Q: What chemical problem does this site pose for a binder?

A: The target, a TIGR03560 family F420-dependent LLM class oxidoreductase from a Deltaproteobacteria bacterium, presents aromatic and aliphatic side chains among glycine-rich loops and charges of both signs. A binder has to cover the greasy patches while satisfying the polar groups it takes out of water.

Q: The target sequence is: MPAPALRFGIQTPQEGVSYEAIAAHWSEADALGFDSVWLDDHFYPIVRPHAEPQMEGWTLLAALARETRRIGIGILVSCNSYRSPALVAKMAATVDVLSGGRLIHGMGAGWHQGEYEGYGYDFPSVGERLRQLDEALRVQRLLWTEERSSFEGRYYRLREAICNPKPVQRPHPPILIGGGGERVLLRLVARHANVWNNGGTVGEFRQKLDVLRRHCEAEGRAYAAIEKSWFGSVILDADADRAAKRLERTAAAWGTTPAEMAGRALAGTPEQVVERVREYVAVGVTSFIGMFGRVDDLRSTRLFAERVLPAFR

The starting design, a 66-residue minibinder, is: MDDIEEEFQKMLRQIQELAEQGDFEGVKKVMKKIFKLLLKNDGDMSQTIMFQLMQEVEDILDEMEE

Modelled complex:
């Protein structure tokens, strides 16, 4: 029986960078054979001063849909609180049309209180934000699949709403849910998701995948229907000494050891990265979305495509 | 859970004050505290948050070496 094909993606930085730099990286990833490329959904840089520019993610995504031809595109992940779920369904259908059916619909509950307050949103409890996410995904599926939709929830209401065009993808774009909360978020993954995305070590994934399996049983959902997707740093260099030096710097920045950081990243030479990918595959992870560093530096992206992707094609 | 989230938001505000001052050694110090907080208290908060913050820190570190 042939092994399932693995999927590899890139999340590119948006903080203080030009549209042209992002578009060039996305176009290169497309040509190089990556499977997906991703933005985030923040109004400000998180660490850099808030005054530095960061373009709005959904508008930016719509433009980038036209810069790419084959590769899946999305936001990893759209903050549910920032826009009406019905509006997001409409925006997602539009991006799916503009991209010719390449949207991967990434949703999350939100977490950045400063952005909420700055833009005038209430910042409710994490439990409330998760309940809102559950309803939002129900609303979006209705709008994508029904000719006319009505919905009466605790947080959202539809009254004979029509969403046309429908997405190109049937029954709708794949839904990705990001996060690691075992009680509530993984239940939402079991209920709604085509893709679950989170960071973590192989051991942490093994544990959380056991939890997800139990939620799938409780929700009546086939565990195999959900792609298990890893997110983290790619610290790649053909030269072992340079790779080790970069890992040491990253570990120091996190306040941890190189060994601990290496367990959370795809780090090292191409051969070492291939072995790390295989370790994740052994526990059921089949998708890998990485951060390759500065958007204007394509060296790691090219090296990954040259030396890592062929091992899994 | 709410206490952990409030502590996290406070540290994010500290990071902004330090970054506006150009004090990136101070930013790194607070980032280490955030990392420890999130790892020890793995609840409903996504580990994706840690990687997003770290990406910006690594970009800043690369710029400092240029």
């Amino acid at each position: 029986m042939p092994a399932p094909a693995l999927r590899f993606g890139i999340q590119t930085p948006q903080e203080g960078v030009s549209y042209e730099a992002i578009a060039a990286h996305w176009s290169e990833a497309d040509a190089l054979g990556f499977d997906s490329v991703w933005l985030d959904d923040h109004f400000y840089p998180i660490v850099r001063p808030h005054a530095e520019p960061q373009m709005e993610g959904w508008t930016l995504l719509a433009a980038l849909a036209r810069e790419t031809r084959r590769i899946g595109i999305g936001i990893l992940v759209s903050c549910n609180s920032y826009r009406s779920p019905a509006l997001v369904a409409k925006m997602a259908a539009t991006v799916d049309v503009l991209s010719g059916g390449r949207l991967i619909h990434g949703m999350g509950a939100g977490w950045h209180q400063g952005e909420y307050e700055g833009y005038g949103y209430d910042f409710p409890s994490v439990g409330e934000r998760l309940r809102q996410l559950d309803e939002a995904l129900r609303v979006q599926r209705l709008l994508w699949t029904e000719e006319r939709s009505s919905f009466e929830g605790r947080y959202y209401r539809l009254r004979e709403a029509i969403c046309n065009p429908k997405p190109v993808q049937r029954p709708h774009p794949p839904i990705l849910i990001g996060g690691g909360g075992e009680r509530v978020l993984l239940r939402l993954v079991a209920r709604h998701a085509n893709v679950w995305n989170n960071g973590g070590t192989v051991g942490e994934f093994r544990q959380k995948l056991d939890v997800l399996r139990r939620h799938c049983e409780a929700e009546g959902r086939a565990y195999a229907a959900i792609e298990k997707s890893w997110f983290g740093s790619v610290i790649l260099d053909a030269d072992a000494d340079r790779a080790a030096k970069r890992l040491e710097r990253t570990a120091a920045a996190w306040g941890t050891t190189p060994a601990e950081m290496a367990g959370r990243a795809l780090a090292g030479t191409p051969e070492q990265v291939v072995e790390r990918v295989r370790e994740y595959v052994a526990v059921g992870v089949t998708s890998f979305i990485g951060m390759f560093g500065r958007v204007d530096d394509l060296r790691s992206t090219r090296l990954f495509a040259e030396r890592v992707l062929p091992a899994f094609r | 859970m709410d206490d952990i989230e409030e502590e996290f938001q406070k540290m994010l505000r500290q990071i902004q004050e330090l970054a506006e001052q150009g004090d990136f050694e101070g930013v790194k110090k607070v980032m280490k505290k955030i990392f420890k907080l999130l790892l020890k208290n793995d609840g409903d908060m996504s580990q994706t948050i840690m990687f997003q913050l770290m990406q910006e820190v690594e970009d800043i570190l690369d710029e400092m070496e240029e």

What kind of evidence is there?

A: All structures and changes in binding are computed, not measured. Each round is compared with the parent, the best design so far.

Q: If the binder acquires Glu58Lys, which way does binding move?

A: Probably nowhere; the prediction is flat and the parent stays. Glu58, in the binder's third helix, hydrogen-bonds to target Thr250, which lysine only grazes. That bond seems dispensable, though new contacts elsewhere may compensate.

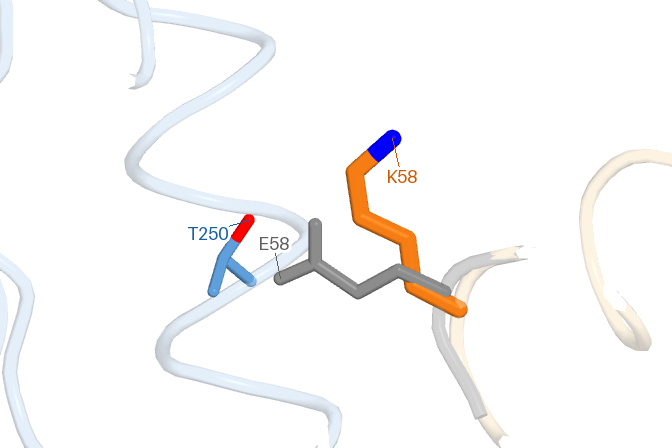
Glu58Lys beside target Thr250, with the old side chain gray, the new one orange and target residues blue. Only one of the repeated predictions is pictured each time, with dashes for its possible hydrogen bonds; the text counts only contacts that most of the models share.

Q: Would Ile49Leu/Glu56Ala compromise the binder's hold?

A: Yes, the predicted hold weakens, so the pair is dropped. In the third helix, Leu49 meets target Trp111 just as isoleucine does. Glu56, despite lying near the like charge of target Glu15, hydrogen-bonds to the target's loop backbone at Ile46, Val47 and Arg48, whereas alanine merely rests against Val47. Losing those bonds is a plausible cost, but neither substitution is isolated.

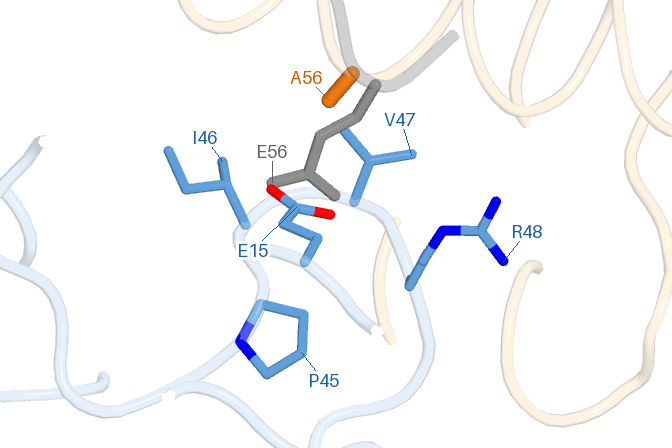
Glu56Ala with target Glu15, Pro45, Ile46, Val47 and Arg48.

Q: What is the effect of Phe51Tyr/Gln55His?

A: Positive, by prediction, and this becomes the parent. Both sit in the third helix. Tyr51 keeps the ring's contacts with target Phe231, Gly232 and Trp254 and adds a hydrogen bond to the backbone of Arg264. His55 stays against target Pro13 and Met291 and hydrogen-bonds to Glu15. Either may help by adding a polar partner while preserving most of the packing.

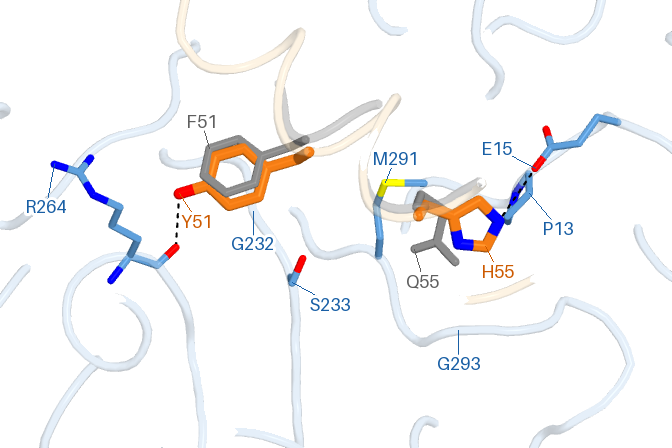
Phe51Tyr/Gln55His with target Pro13, Glu15, Gly232, Arg264 and Met291.

Q: Where does binding go with Glu6Arg/Gln9Val/Thr48Ile?

A: Sharply downward in the prediction, so the parent stands. Gln9, in the binder's first helix, hydrogen-bonds to the backbone of target Trp111 and Gln113, which a valine side chain cannot do. Binder Gln16 and Ala19 also lose contacts farther along that helix. Arg6 reaches target Gln113, and Ile48 adds target Gly178 and Asn198, but a loosened first helix may outweigh those gains.

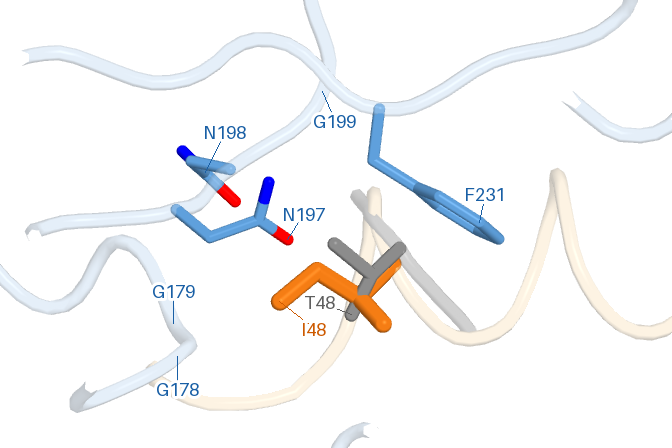
Thr48Ile with target Gly178, Asn198 and Phe231.

Q: Is Glu5Leu/Gln52Arg likely to loosen the grip?

A: Yes, the modelled grip is weaker, and neither is kept. Arg52, in the third helix, turns glancing contacts into salt bridges with target Glu15 and Asp40. However, Leu5, in the first, gives up a salt bridge to target Arg129. The binder also shifts, and its Phe8 and Gln9 lose their interactions with target Trp111. The new bridges apparently cannot pay for the disruption.

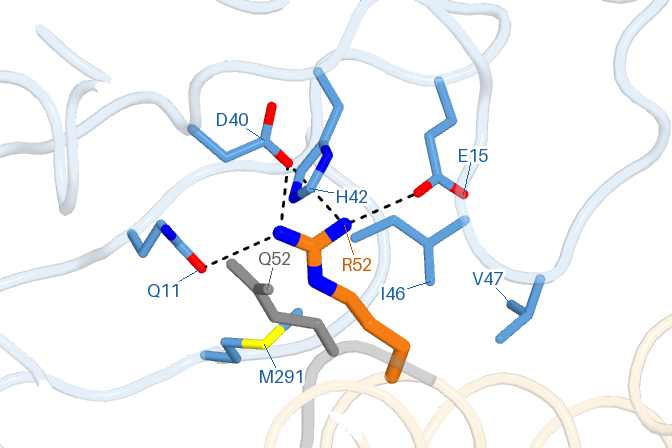
Gln52Arg with target Gln11, Glu15, Asp40, Val47 and Met291.

Q: What does Asp2Asn/Gly43Glu do, in short?

A: It is predicted to be neutral, leaving the parent unchanged. Asn2 only brushes target Val126. Glu43, in the second helix, gains a salt bridge to target Arg183 and hydrogen bonds to the backbone of Glu182 and Arg183. The contacts do not explain why this brings no benefit.

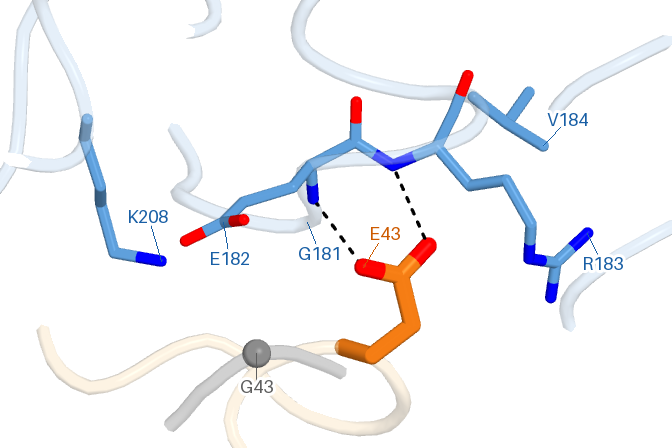
Gly43Glu with target Gly181, Glu182 and Arg183.

Q: Suppose the parent takes Glu6Arg/Thr48Ile/Asp59Leu. Which direction then?

A: Upward, the prediction says, and all three carry forward. Arg6 has no lasting target contact. In the third helix, Ile48 extends beyond target Phe231 to Gly178, Asn197 and Asn198. Leu59 trades salt bridges with target Arg48 and Arg294 for packing against Pro13, Gly293 and Arg294. Better surface coverage may be the reason. The earlier trio differs only in having Gln9Val instead of Asp59Leu, suggesting that valine hurts, leucine helps, or both.

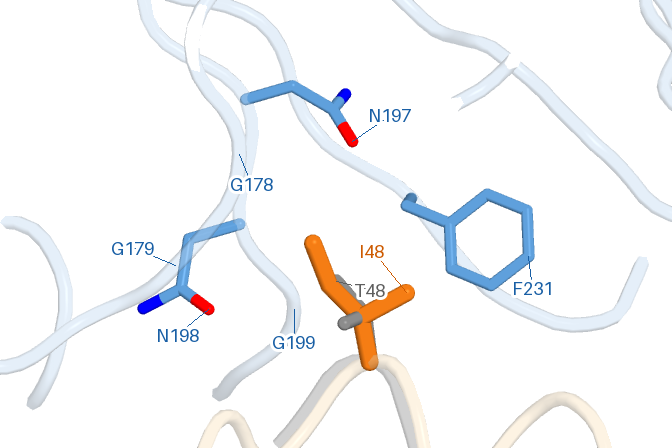
Thr48Ile with target Gly178, Asn197, Asn198 and Phe231.

Q: Would Glu63Gln weaken the hold?

A: Unlikely; the computed hold is about the same, and the parent remains. Late in the third helix, a salt bridge to target Arg48 becomes a hydrogen bond, so a neutral polar partner appears sufficient.

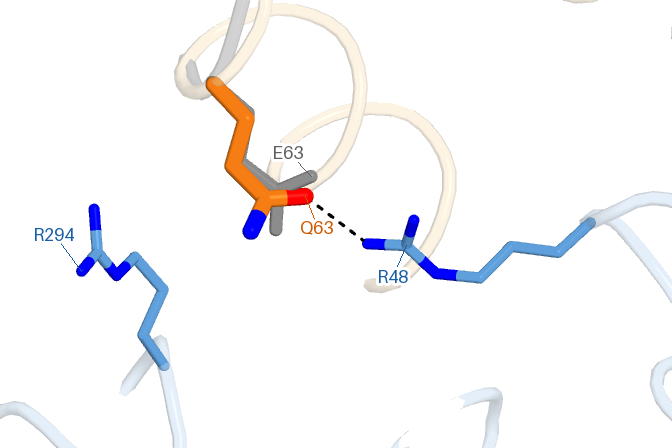
Glu63Gln with target Arg48 and Arg294.

Q: What is the verdict on Glu56Asn/Leu61Met/Glu65Gln?

A: Neutral, as modelled, so none is adopted. Asn56 still lies against target Glu15 and Val47, shedding both the repulsion from Glu15 and this parent's salt bridge to Arg48, changes that may cancel. Met61 finds no steady partner, and Gln65 forfeits a salt bridge to target Arg249.

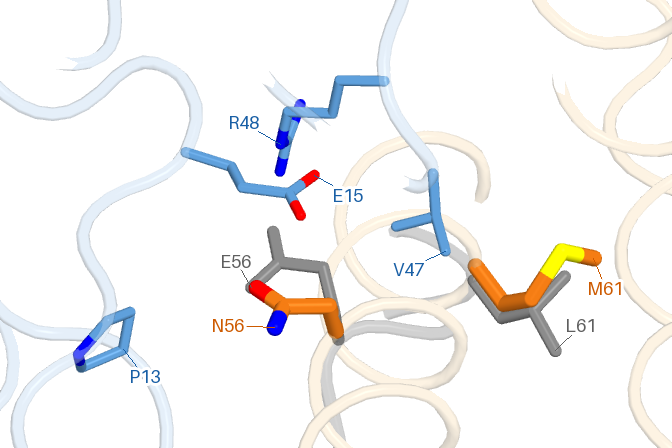
Glu56Asn/Leu61Met with target Pro13, Glu15, Val47 and Arg48.

Q: Which way would Leu39Val/Gln47Glu/Glu65Trp send binding?

A: Far downward, by prediction, and the set is discarded. Val39, in the second helix, keeps contact with target Arg264. Glu47, in the third, places a negative charge near target Glu204, while Trp65 leans on target Arg249 without the salt bridge. Repulsion at binder position 47 is a reasonable suspect, though the blame cannot be separated.

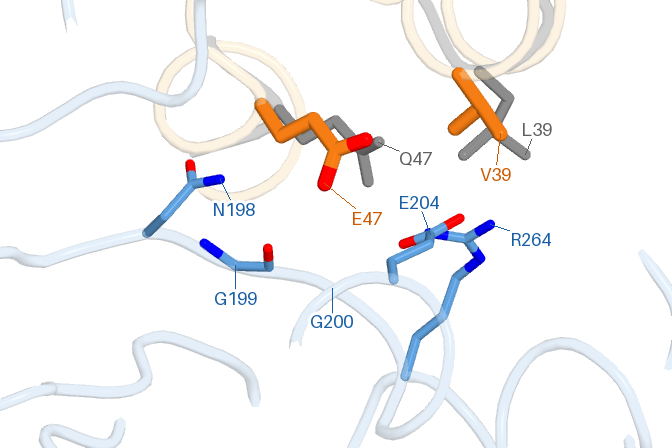
Gln47Glu/Leu39Val with target Gly199, Glu204 and Arg264.

Q: Does Glu56Phe/Glu63Gln put the hold at risk?

A: Yes, binding is expected to weaken, so the parent is retained. Glu63Gln alone is neutral and again hydrogen-bonds to target Arg48, which points to Phe56. Its ring contacts target Pro13, Glu15, Ile46 and Val47, but loses the bridge to Arg48 and presumably crowds Glu15 without offering a polar partner.

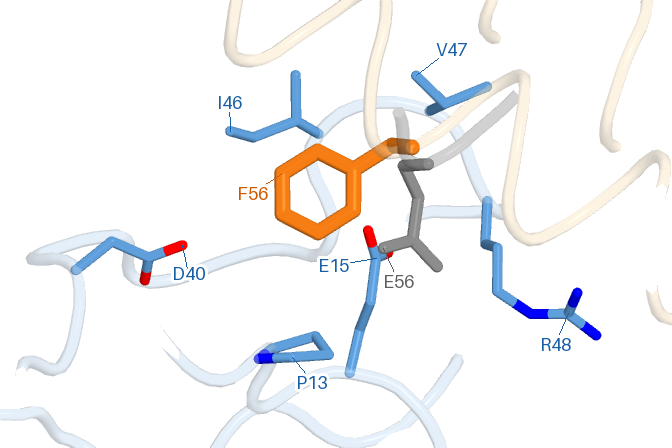
Glu56Phe with target Pro13, Glu15, Ile46, Val47 and Arg48.

Q: Briefly, what is the effect of Glu56Asn/Asp62Glu?

A: Neutral in the prediction, with no change of parent. Asn56 touches target Val47 and again removes an attraction and a repulsion together. Glu62, though still acidic, loses aspartate's salt bridge to target Arg249, at no evident net cost.

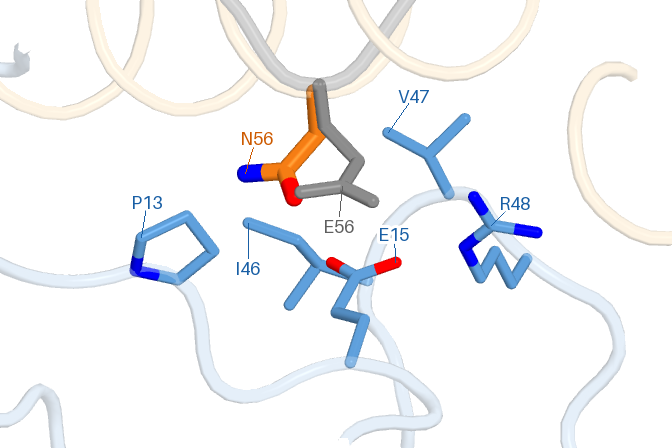
Glu56Asn with target Glu15, Val47 and Arg48.

Q: How would binding move with Asp44Val/Asp62Glu?

A: It is predicted to stay level, and neither carries forward. Asp44, in the second helix, touches target Val126, whereas valine has no stable contact. Glu62 again lets go of target Arg249. Neither contact looks essential.

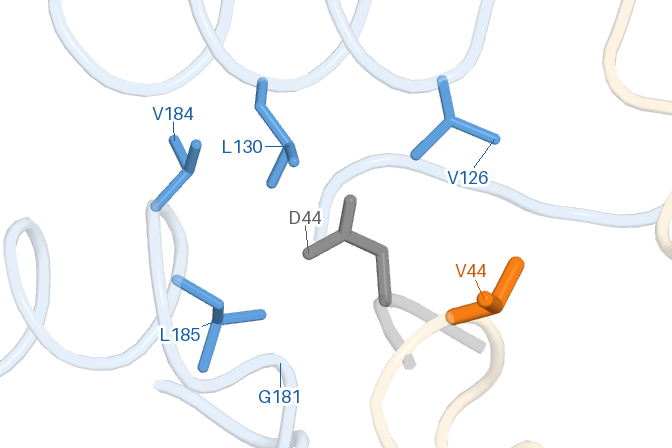
Asp44Val with target Val126, Leu130 and Gly181.

Q: Would Glu5Asp/Leu53Lys/Asp62Pro compromise the grip?

A: Yes, severely, according to the prediction, so the parent stays. The shorter Asp5 loses the salt bridge to target Arg129. Leu53 nestles against target Ile46 and Val47, while lysine keeps only Ile46 and brings a charge to a greasy patch. Pro62 loses the bridge to target Arg249 and may distort the third helix. Any of these could contribute.

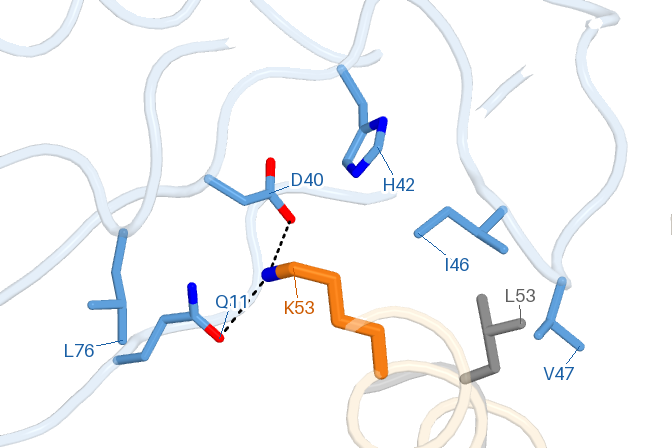
Leu53Lys with target Asp40, Ile46 and Val47.

Q: And the effect of Glu56Arg?

A: Positive, as predicted, and it is kept. Arginine gives up the bridge to target Arg48, lies along Pro13, Ile46 and Val47, and forms salt bridges with Glu15 and Asp40. This lone substitution earns the credit, probably by turning repulsion into attraction. Phenylalanine covers the same residues without the charge and fares worse, so bulk alone seems insufficient.

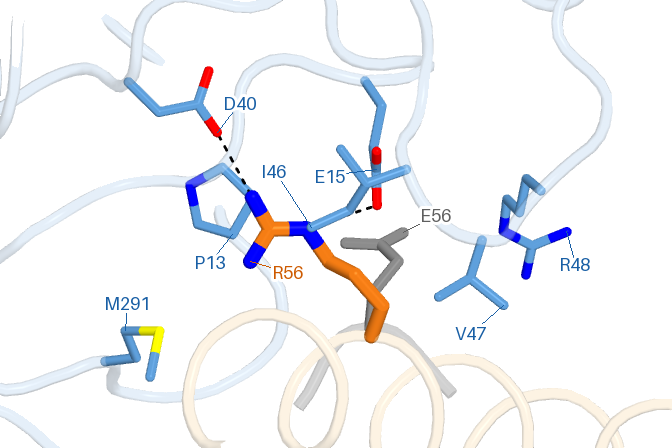
Glu56Arg with target Pro13, Glu15, Asp40, Ile46 and Val47.

Q: Which design is best overall?

A: The one carrying Glu6Arg/Thr48Ile/Phe51Tyr/Gln55His/Glu56Arg/Asp59Leu, predicted to bind far better than the start, with a confidently modelled interface. Its sequence is: MDDIEREFQKMLRQIQELAEQGDFEGVKKVMKKIFKLLLKNDGDMSQIIMYQLMHRVELILDEMEE

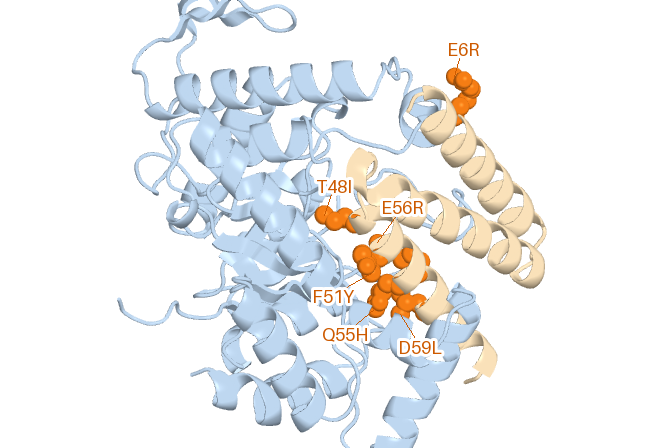
The final complex, with the target pale blue, the binder pale orange and side chains that differ from the start as orange spheres.

Q: What does this target want from a binder?

A: The predictions favor a third helix that combines packing with matched polar groups. The clearest case is binder Arg56, facing target Glu15 and Asp40. With evidence only in combination, they also favor aliphatic side chains at binder positions 48 and 59 and hydrogen-bonding rings at 51 and 55. In the first helix, they favor keeping Glu5 for target Arg129, and Phe8 and Gln9 for the target's Trp111 loop. Binder positions 58 and 63 appear more tolerant.

They disfavor alanine or phenylalanine at binder position 56 and, judging from grouped substitutions, valine at 9, an acid at 47, arginine at 52, lysine in place of the hydrophobic Leu53, and proline in the third helix.